# A Nanobody on a Bacterial DJ-1 Family Protein: Reading an Interface Swap by Swap

The target is a bacterial member of the DJ-1 protein family, and the sequence below may be only one domain of it. The binder is a nanobody, a single antibody domain that reaches its target mostly through three loops, CDR1 to CDR3. Residues are numbered sequentially along each chain shown, not by an antibody scheme.

Target sequence: MPTALVILANGFEDIEAMTIIDILRRGDIDVTVAGLESLSITSAHNTTISVTETLADNHDEIFDTVILPGGEPGTTHLENSREVETVIKNHHAQGKLIAAICAAPRVLDKIGIISGKRATSYPAFKEAMTSCNYSEEAVVVDDNLITSRGPATAHQFAFAILENLNSITKVNELKEAMLYNA

Starting binder sequence: EVQLQASGGGFVQPGGSLRLSCAASGYTLSYLGVGWFRQAPGKEREFVSAIGPEALGRTYYADSVKGRFTISRDNSKNTVYLQMNSLRAEDTATYYCAPRFSEYLPELEEFYVYWGQGTQVTVSS

Predicted complex (target, then binder):
């Protein structure tokens, strides 16, 4: 069973986080949802969720993918965390899939792992994303990097991750079961 | 890094006017909400006004400034303005602007994460 780490900070984007977790778990991915600093994390729209693990509990573990949902202040908290930087760099060095959506691709640019790669983000941050080949497609896949634009592209983003970790056949079965194209 | 800079403060007599500016560098402000807060010495930071992303466009005001202050956006200059009219001594404070993604509960300070240097407004005879 492929493994995924989803890192949630206070101010995470509700639709992005839940869509990623839900779709990947339906897709037979072993998803660890880690709070950045706390087991109680409040979203960008003031919904509080409980998780069972923090990033520190998973600091040394290597996952098949690490996934950063967007949102503010969530992205700013991720961006300012040296633990997040370390985890991303360790997974990048081992060729693991790194995925970020909305504001979160900005974190990958700051870390310095997207230079010369195709990537996207929430449009507000296009100018901040100076090191990559910026695209405005809903989901951008470049080798071991998957990026996307915002809440309304979260399903497409999660399906692209699932295709990488499993198969297009699994993605298509799940899309039908979830009424994605209804 | 994302940065917003507040400017345009100064000394003004009661009944006077000032226009504050909140300018962004490194990103496109039209996709974001912006809030104005103020803090007088010895007091907690309090909400003044907010404007949503251009696509949603709503404006919000604290009761204490409603009718006297007007928030607006100029996307060609990547700037948000706070026009302050009929100023009173109690408007004396350091004024800060900060970004956010959403208009939900615009008065809640915790949804604004970057607080740059503020601009001083002093209303005194």
């Amino acid at each position: 069973m492929p493994t995924a780490l989803v890192i949630l900070a206070n101010g995470f984007e509700d639709i992005e986080a839940m869509t990623i977790i839900d779709i990947l778990r339906r897709g037979d991915i072993d998803v660890t949802v880690a709070g950045l600093e706390s087991l109680s994390i409040t979203s960008a729209h003031n919904t509080t969720i409980s998780v069972t693990e923090t990033l520190a509990d998973n600091h040394d573990e290597i996952f098949d993918t690490v996934i950063l949902p967007g949102g503010e202040p969530g992205t700013t908290h991720l961006e300012n965390s040296r633990e997040v930087e370390t985890v991303i760099k360790n997974h990048h060095a081992q060729g693991k899939l790194i995925a970020a959506i909305c504001a979160a691709p900005r974190v990958l640019d700051k870390i310095g792992i997207i230079s010369g790669k195709r990537a996207t983000s929430y449009p507000a941050f296009k100018e901040a994303m100076t090191s990559c080949n910026y695209s405005e497609e809903a989901v951008v896949v470049d080798d071991n990097l998957i990026t996307s634009r915002g809440p309304a592209t979260a399903h497409q983003f999660a399906f692209a991750i699932l295709e990488n970790l499993n198969s297009i056949t699994k993605v298509n079965e799940l899309k039908e079961a979830m009424l994605y194209n209804a | 890094e994302v940065q917003l800079q507040a400017s345009g403060g100064g000394f003004v007599q009661p009944g006077g006017s000032l226009r504050l500016s909140c300018a962004a560098s490194g990103y496109t402000l039209s996709y974001l909400g912006v809030g104005w807060f103020r803090q007088a010495p010895g007091k907690e930071r309090e909400f003044v006004s907010a404007i949503g992303p251009e696509a949603l466009g709503r404006t919000y005001y604290a009761d204490s400034v409603k009718g006297r202050f007007t928030i607006s956006r100029d996307n060609s200059k990547n700037t948000v303005y706070l026009q302050m009219n009929s100023l009173r001594a109690e408007d004396t404070a350091t004024y800060y602007c900060a970004p956010r993604f959403s208009e939900y509960l615009p008065e809640l300070e915790e949804f604004y994460v970057y607080w740059g240097q503020g601009t001083q407004v002093t209303v005194s005879s």

The site on the target is built mostly from loops. One stretch runs through Gly71, Glu72 and Pro73, and another from Tyr122 through Pro123 and Ala124 to Phe125. Around them lie Ala44, His45 and Asn46, and helix residues including Thr76, Glu79, Ala103, Arg106 and Ala128. It is a mixed surface: greasy and aromatic in places, charged at Glu72, Glu79 and Arg106.

The starting binder meets it with two loops. In CDR1, Gly26 and Thr28 pair backbone to backbone with the target's Ala128 and Ala124, while Tyr27, Tyr31 and Leu32 lay side chains on the stretch from Tyr122 to Phe125. In CDR3, Phe101, Ser102, Tyr104, Phe111 and Val113 cover the rest.

Every structure and every ranking here was computed by a structure prediction model; none has been tested in the laboratory. Each round tries one swap on the incumbent, the best design so far, and a swap is carried forward only if it ranks better.

## 1. Tyr104 to His

Against the incumbent, Tyr104 to His is predicted to leave an unchanged binder, so the incumbent stays. Tyr104, in CDR3, rests its ring on the target's His45. The replacement histidine only grazes His45 and Asn46. A smaller, more polar ring gives up packing here at no visible cost, which suggests that this contact carries little of the predicted binding.

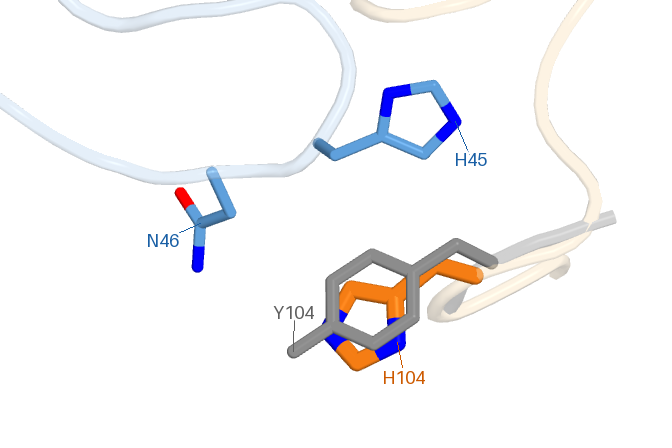
Tyr104 to His, with the old side chain in gray, the new one in orange and the target's His45 and Asn46 in blue. Here and below, any dashes link polar atoms that lie close in one sampled model; a bond that most other predictions lack is treated as absent in the text.

## 2. Glu109 to Ala

Curator note: with Glu109 to Ala in place, the binder plausibly binds the target the same, by prediction, and the swap is not kept. Glu109 sits in CDR3 but has no lasting contact with the target, and neither does the alanine. Elsewhere, the binder's Glu1 now lies near the target's Glu79, two negative charges that should mildly repel. Removing a side chain that touches nothing would be expected to change little.

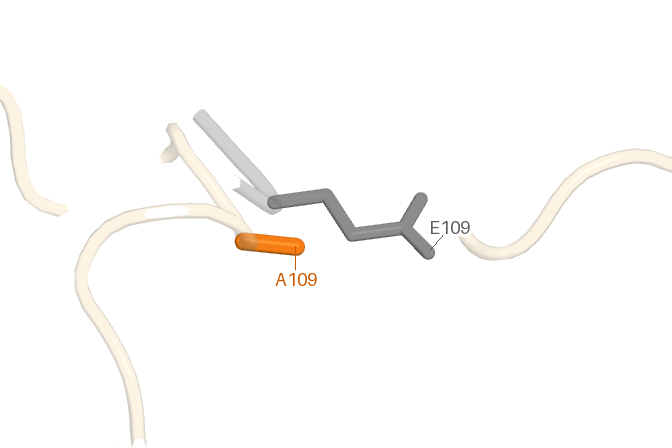
Glu109 to Ala, where no target residue is close enough to be drawn.

## 3. Phe111 to Gln

Summary line: Phe111 to Gln and predicted binding to the target. Direction: none. The incumbent keeps its phenylalanine. That CDR3 ring packs against the target's Ala44 and Asn46. Glutamine stays against Ala44 and adds a side-chain hydrogen bond to its backbone, while the binder's Tyr104 picks up packing on Asn46. A plausible reading is that the new polar contacts make up for the lost greasy surface.

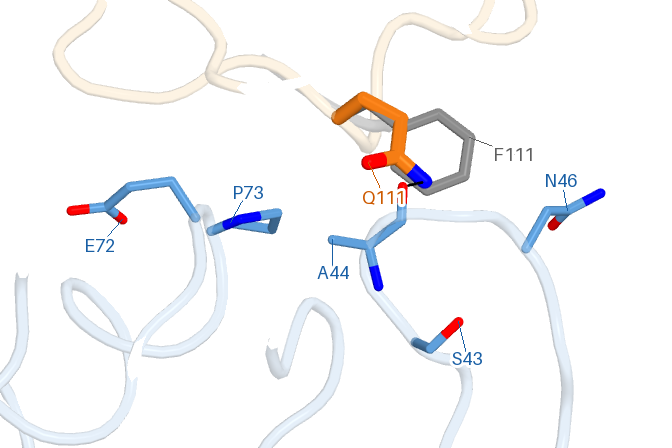
Phe111 to Gln, with the target's Ser43, Ala44, Asn46, Glu72 and Pro73.

## 4. Val113 to Leu

Following Val113 to Leu, this binder is predicted to bind the target more weakly, and the swap is dropped. Val113, near the end of CDR3, packs on the target's Pro73 and Thr76. Leucine keeps both neighbors and reaches Glu72 as well. More contact comes with a poorer ranking, so the contact list does not explain the result. One possibility is that the longer side chain fits awkwardly.

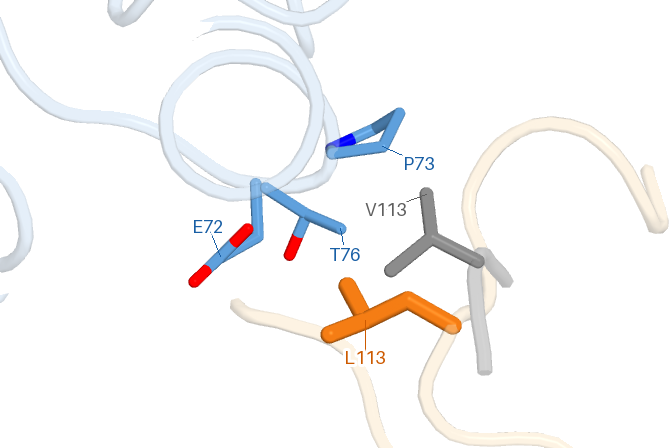
Val113 to Leu, with the target's Glu72, Pro73 and Thr76.

## 5. Phe101 to Gln

Against the incumbent, Phe101 to Gln is predicted to leave a far poorer binder, and it is rejected. Phe101, early in CDR3, has the widest reach of any side chain in the starting interface, covering the target's Glu72, Cys102, Ala103, Tyr122 and Phe125. With glutamine, the model cannot settle the binder on the site with any confidence, so there are no new contacts to read. The likely reason is polarity: an amide is a poor substitute for a greasy side chain beside Tyr122 and Phe125.

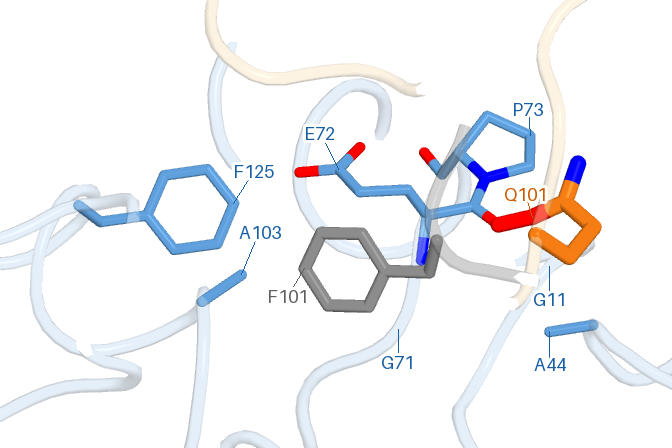
Phe101 to Gln, with target residues including Glu72, Pro73, Ala103 and Phe125.

## 6. Tyr31 to Val

Curator note: with Tyr31 to Val in place, the binder plausibly binds the target much worse, by prediction, and the incumbent stands. Tyr31 is a CDR1 residue whose ring spreads over the target's Tyr122, Pro123 and Ala124, while its backbone hydrogen-bonds to Tyr122. Once valine replaces it, the model finds no placement it trusts. Valine is greasy too, but small and not aromatic, so it probably cannot cover the same three residues.

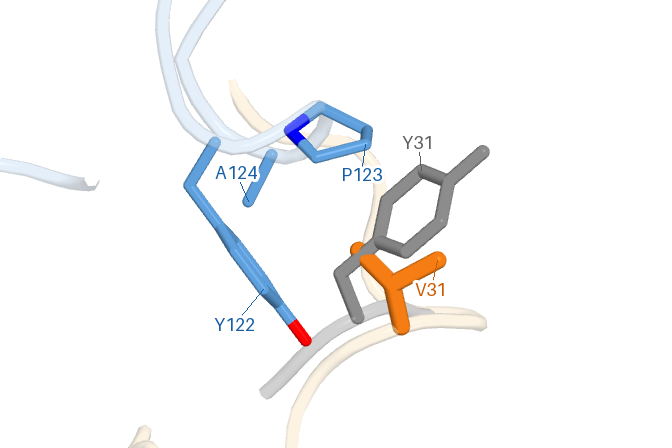
Tyr31 to Val, with the target's Tyr122, Pro123 and Ala124.

## 7. Val113 to Ile

Summary line: Val113 to Ile and predicted binding to the target. Direction: none. Valine therefore remains in the incumbent. Isoleucine packs on the target's Glu72 and Pro73, giving up Thr76. It is as large as the leucine of round 4, yet it holds level where leucine loses ground. Size alone cannot account for both results; the shape of the side chain may matter as well.

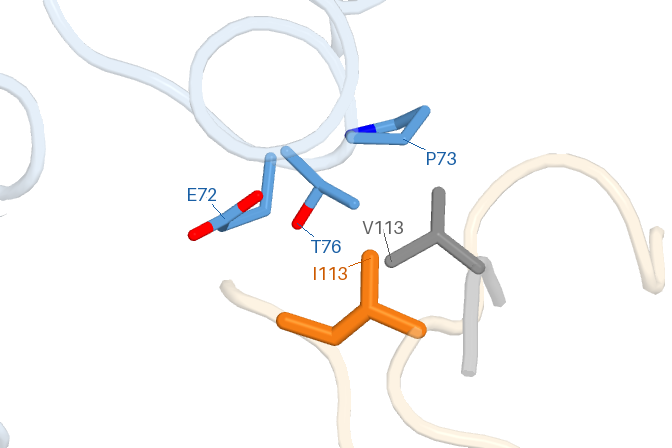
Val113 to Ile, with the target's Glu72, Pro73 and Thr76.

## 8. Tyr27 to His

Following Tyr27 to His, this binder is predicted to bind the target more weakly, and the tyrosine is retained. Tyr27, in CDR1, stacks its side chain against the target's Phe125. Histidine still packs there, so the listed contact survives while the ranking falls. Histidine's ring is smaller and more polar, which probably makes it a weaker partner for a greasy phenylalanine.

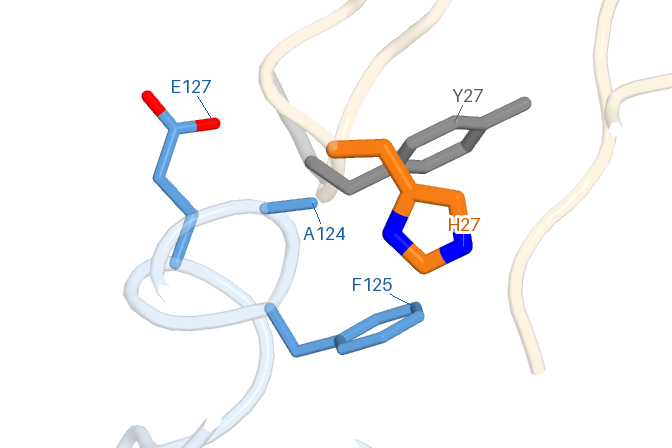
Tyr27 to His, with the target's Ala124, Phe125 and Glu127.

## 9. Thr28 to Leu

Against the incumbent, Thr28 to Leu is predicted to leave an unchanged binder, and it is not adopted. Thr28, in CDR1, is tied to the target's Ala124 by a hydrogen bond between the two backbones. Leucine keeps that bond, and the binder's Tyr104 gains packing on Asn46. Since the bond does not use the side chain, it is reasonable that this exchange matters little.

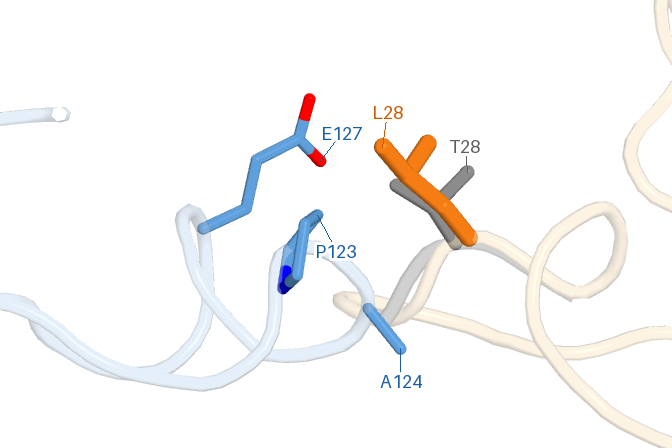
Thr28 to Leu, with the target's Pro123, Ala124 and Glu127.

## 10. Phe111 to His

Curator note: with Phe111 to His in place, the binder plausibly binds the target the same, by prediction, and phenylalanine stays. Its packing on the target's Ala44 and Asn46 shrinks to a light touch on Ala44. As with glutamine in round 3, a polar replacement is tolerated, this time without a new hydrogen bond. In this background, the greasy contact seems to add little.

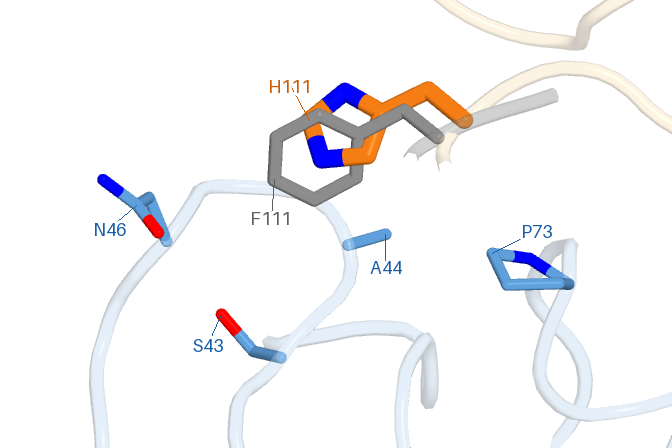
Phe111 to His, with the target's Ser43, Ala44, Asn46 and Pro73.

## 11. Val113 to Gly

Summary line: Val113 to Gly and predicted binding to the target. Direction: upward. The swap is carried forward, and Gly113 joins the incumbent. Glycine has no side chain to pack, so only faint contact with the target's Glu72, Pro73 and Thr76 remains, and the binder's Ser102 loses its packing on His45. Fewer contacts accompany a better ranking, which the contacts cannot explain. Perhaps the loop settles better with no side chain at this point.

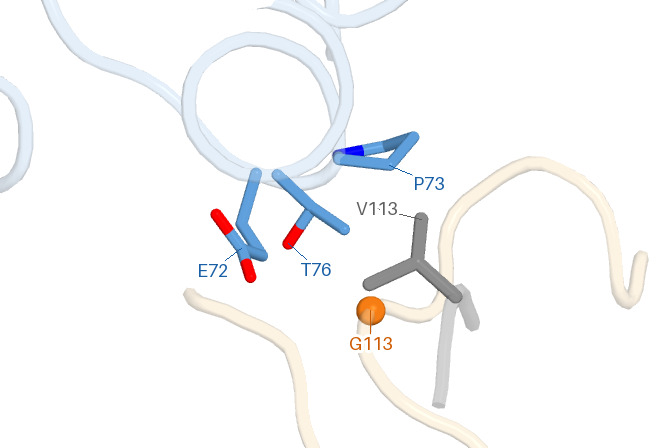
Val113 to Gly, with the target's Glu72, Pro73 and Thr76.

## 12. Phe101 to Leu

Following Phe101 to Leu, this binder is predicted to bind the target more strongly, and Leu101 is carried forward alongside Gly113. In the incumbent, Phe101 packs on the target's Gly71, Glu72, Cys102, Ala103, Tyr122 and Phe125. Leucine lets go of Cys102 and Ala103 but holds the other four, and the binder's Tyr114 gains packing on Glu79. Beside the collapse with glutamine in round 5, this suggests that the spot needs a greasy side chain, but not an aromatic one.

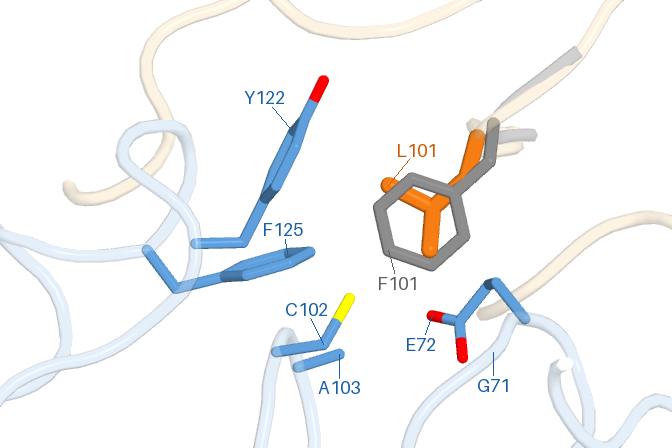
Phe101 to Leu, with the target's Gly71, Glu72, Cys102, Ala103, Tyr122 and Phe125.

## 13. Tyr112 to Thr

Against the incumbent, Tyr112 to Thr is predicted to leave a far poorer binder, and it is discarded. Tyr112, in CDR3, makes only slight contact with the target's Pro73, and threonine makes none that lasts. The larger losses are next door: the binder's Leu105 comes away from Asn46, and Phe111 from both Ala44 and Asn46. The bulky tyrosine may therefore help hold the loop in shape rather than grip the target itself.

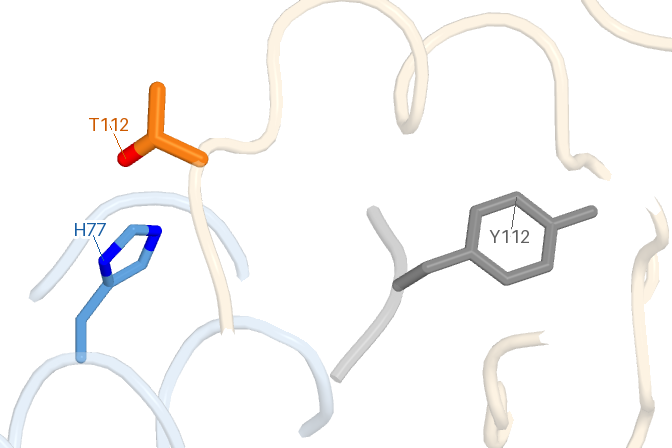
Tyr112 to Thr, with the old binder laid onto the new pose and the target's His77 drawn.

## 14. Gly113 to Asn

Curator note: with Gly113 to Asn in place, the binder plausibly binds the target worse, by prediction, so glycine stays. Asparagine hydrogen-bonds to the target's Glu72 and Thr76 and packs on Thr76. The binder's Tyr114 also changes partners, trading its packing on Glu79 for a hydrogen bond to Arg106. New polar bonds do not rescue the ranking, which fits the idea that this position does better without a side chain.

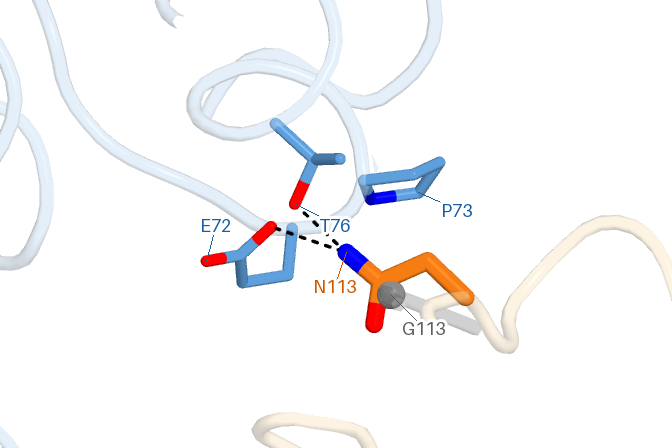
Gly113 to Asn, with the target's Glu72, Pro73 and Thr76.

## 15. Tyr104 to Trp

Summary line: Tyr104 to Trp and predicted binding to the target. Direction: downward. The incumbent keeps Tyr104, which here packs on the target's His45 and Asn46. Tryptophan packs on the same pair, but the binder's Tyr114 loses its packing on Glu79. The larger ring system gains no new partner, and its bulk may disturb the rest of the loop.

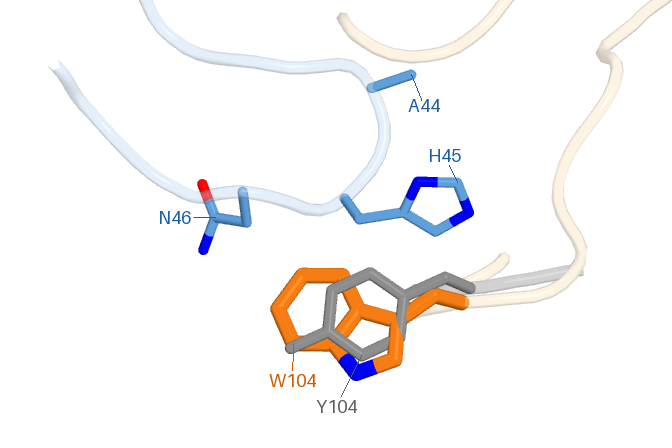
Tyr104 to Trp, with the target's Ala44, His45 and Asn46.

## 16. Tyr114 to Lys

Following Tyr114 to Lys, this binder is predicted to bind the target as strongly as before, and the swap is not taken up. Tyr114, at the end of CDR3, packs on the target's Thr76 and Glu79 and hydrogen-bonds to Glu79. Lysine forms a salt bridge with Glu79 instead, but its positive charge also lies close to the target's Lys110. The attraction and the repulsion may roughly cancel.

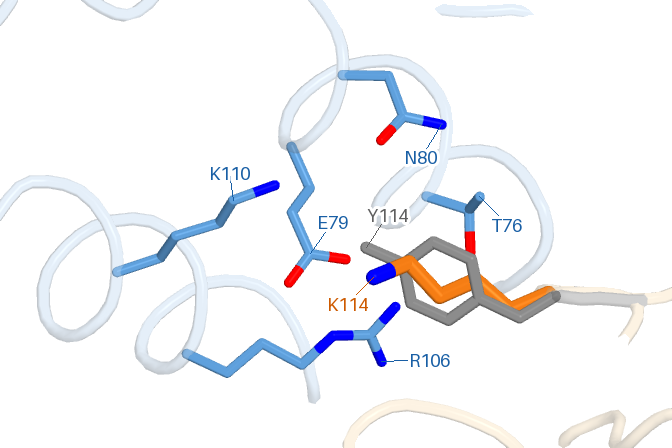
Tyr114 to Lys, with the target's Thr76, Glu79, Asn80, Arg106 and Lys110.

## 17. Phe111 to Gln

Against the incumbent, Phe111 to Gln is predicted to leave a poorer binder, and phenylalanine stays. The same swap made no difference in round 3, but the incumbent now carries Leu101 and Gly113. Glutamine keeps the target's Ala44 but loses Asn46, and this time no hydrogen bond appears to compensate. Tyr114 also gives up its packing on Glu79. A swap's value can depend on the residues around it.

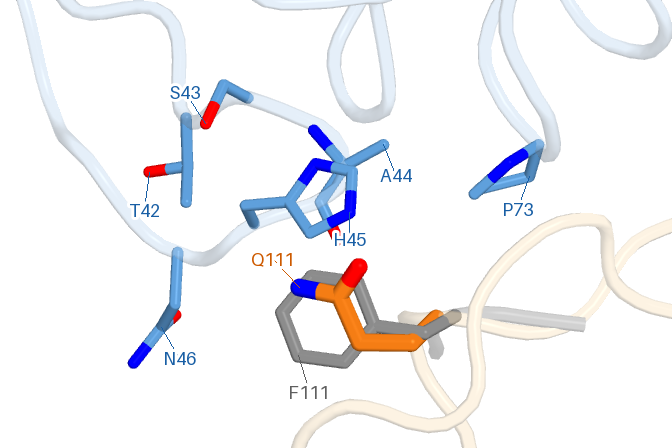
Phe111 to Gln in the later background, with target residues including Ala44, His45, Asn46 and Pro73.

## 18. Gly26 to Lys

Curator note: with Gly26 to Lys in place, the binder plausibly binds the target better, by prediction, and Lys26 is carried forward. Gly26, at the start of CDR1, pairs backbone to backbone with the target's Ala128. Lysine preserves that bond and lays its side chain on Ala128, though Tyr114 loses both its hydrogen bond to Glu79 and its packing there. The long carbon chain of lysine probably supplies surface that glycine lacks.

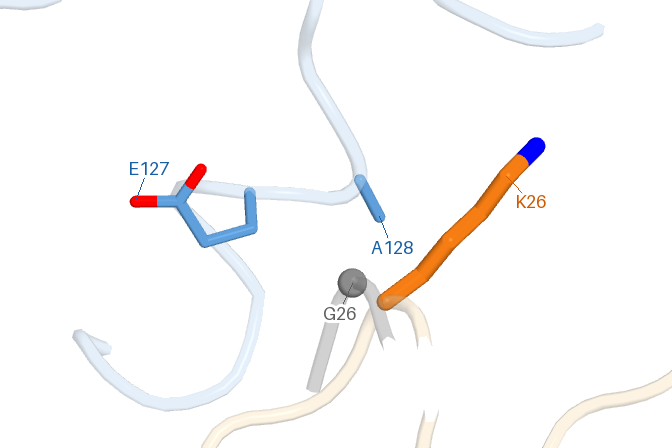
Gly26 to Lys, with the target's Glu127 and Ala128.

## The best design

The overall best is the binder from round 18, carrying Lys26, Leu101 and Gly113. It is predicted to rank far better than the starting design, with a confidently modelled interface.

Final binder sequence: EVQLQASGGGFVQPGGSLRLSCAASKYTLSYLGVGWFRQAPGKEREFVSAIGPEALGRTYYADSVKGRFTISRDNSKNTVYLQMNSLRAEDTATYYCAPRLSEYLPELEEFYGYWGQGTQVTVSS

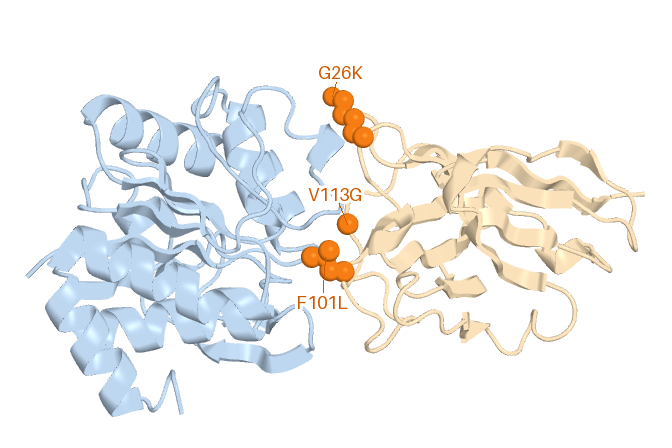
The whole final complex, with the target in pale blue, the binder in pale orange and the side chains that differ from the start as orange spheres.

## What this target wants from a binder

The predictions favor a CDR1 that lies along the stretch from Tyr122 to Ala128. Position 31 wants a large aromatic side chain; valine fails badly there. Position 27 prefers tyrosine to histidine against Phe125. Position 28 works mainly through its backbone, so threonine and leucine serve equally well. Position 26 gains from a long side chain that can cover Ala128 while the backbone bond stays in place.

In CDR3, position 101 is the most demanding about chemistry: it wants a greasy side chain against Tyr122 and Phe125, with leucine ahead of phenylalanine and glutamine to be avoided. Position 113 does best as glycine. Leucine and asparagine both lose ground there despite making more contacts, so filling that space is not a safe goal. Position 112 should stay tyrosine rather than threonine, even though it hardly meets the target.

Other positions are more forgiving. Position 104 accepts tyrosine or histidine, while tryptophan ranks worse, though it was tried in a later background. Position 111 tolerates polar replacements at first, but phenylalanine is the safer choice once Leu101 and Gly113 are present. Position 114 can be tyrosine or lysine. The broad lesson is to protect the greasy and aromatic anchors, and not to mistake a longer list of contacts for a better predicted binder.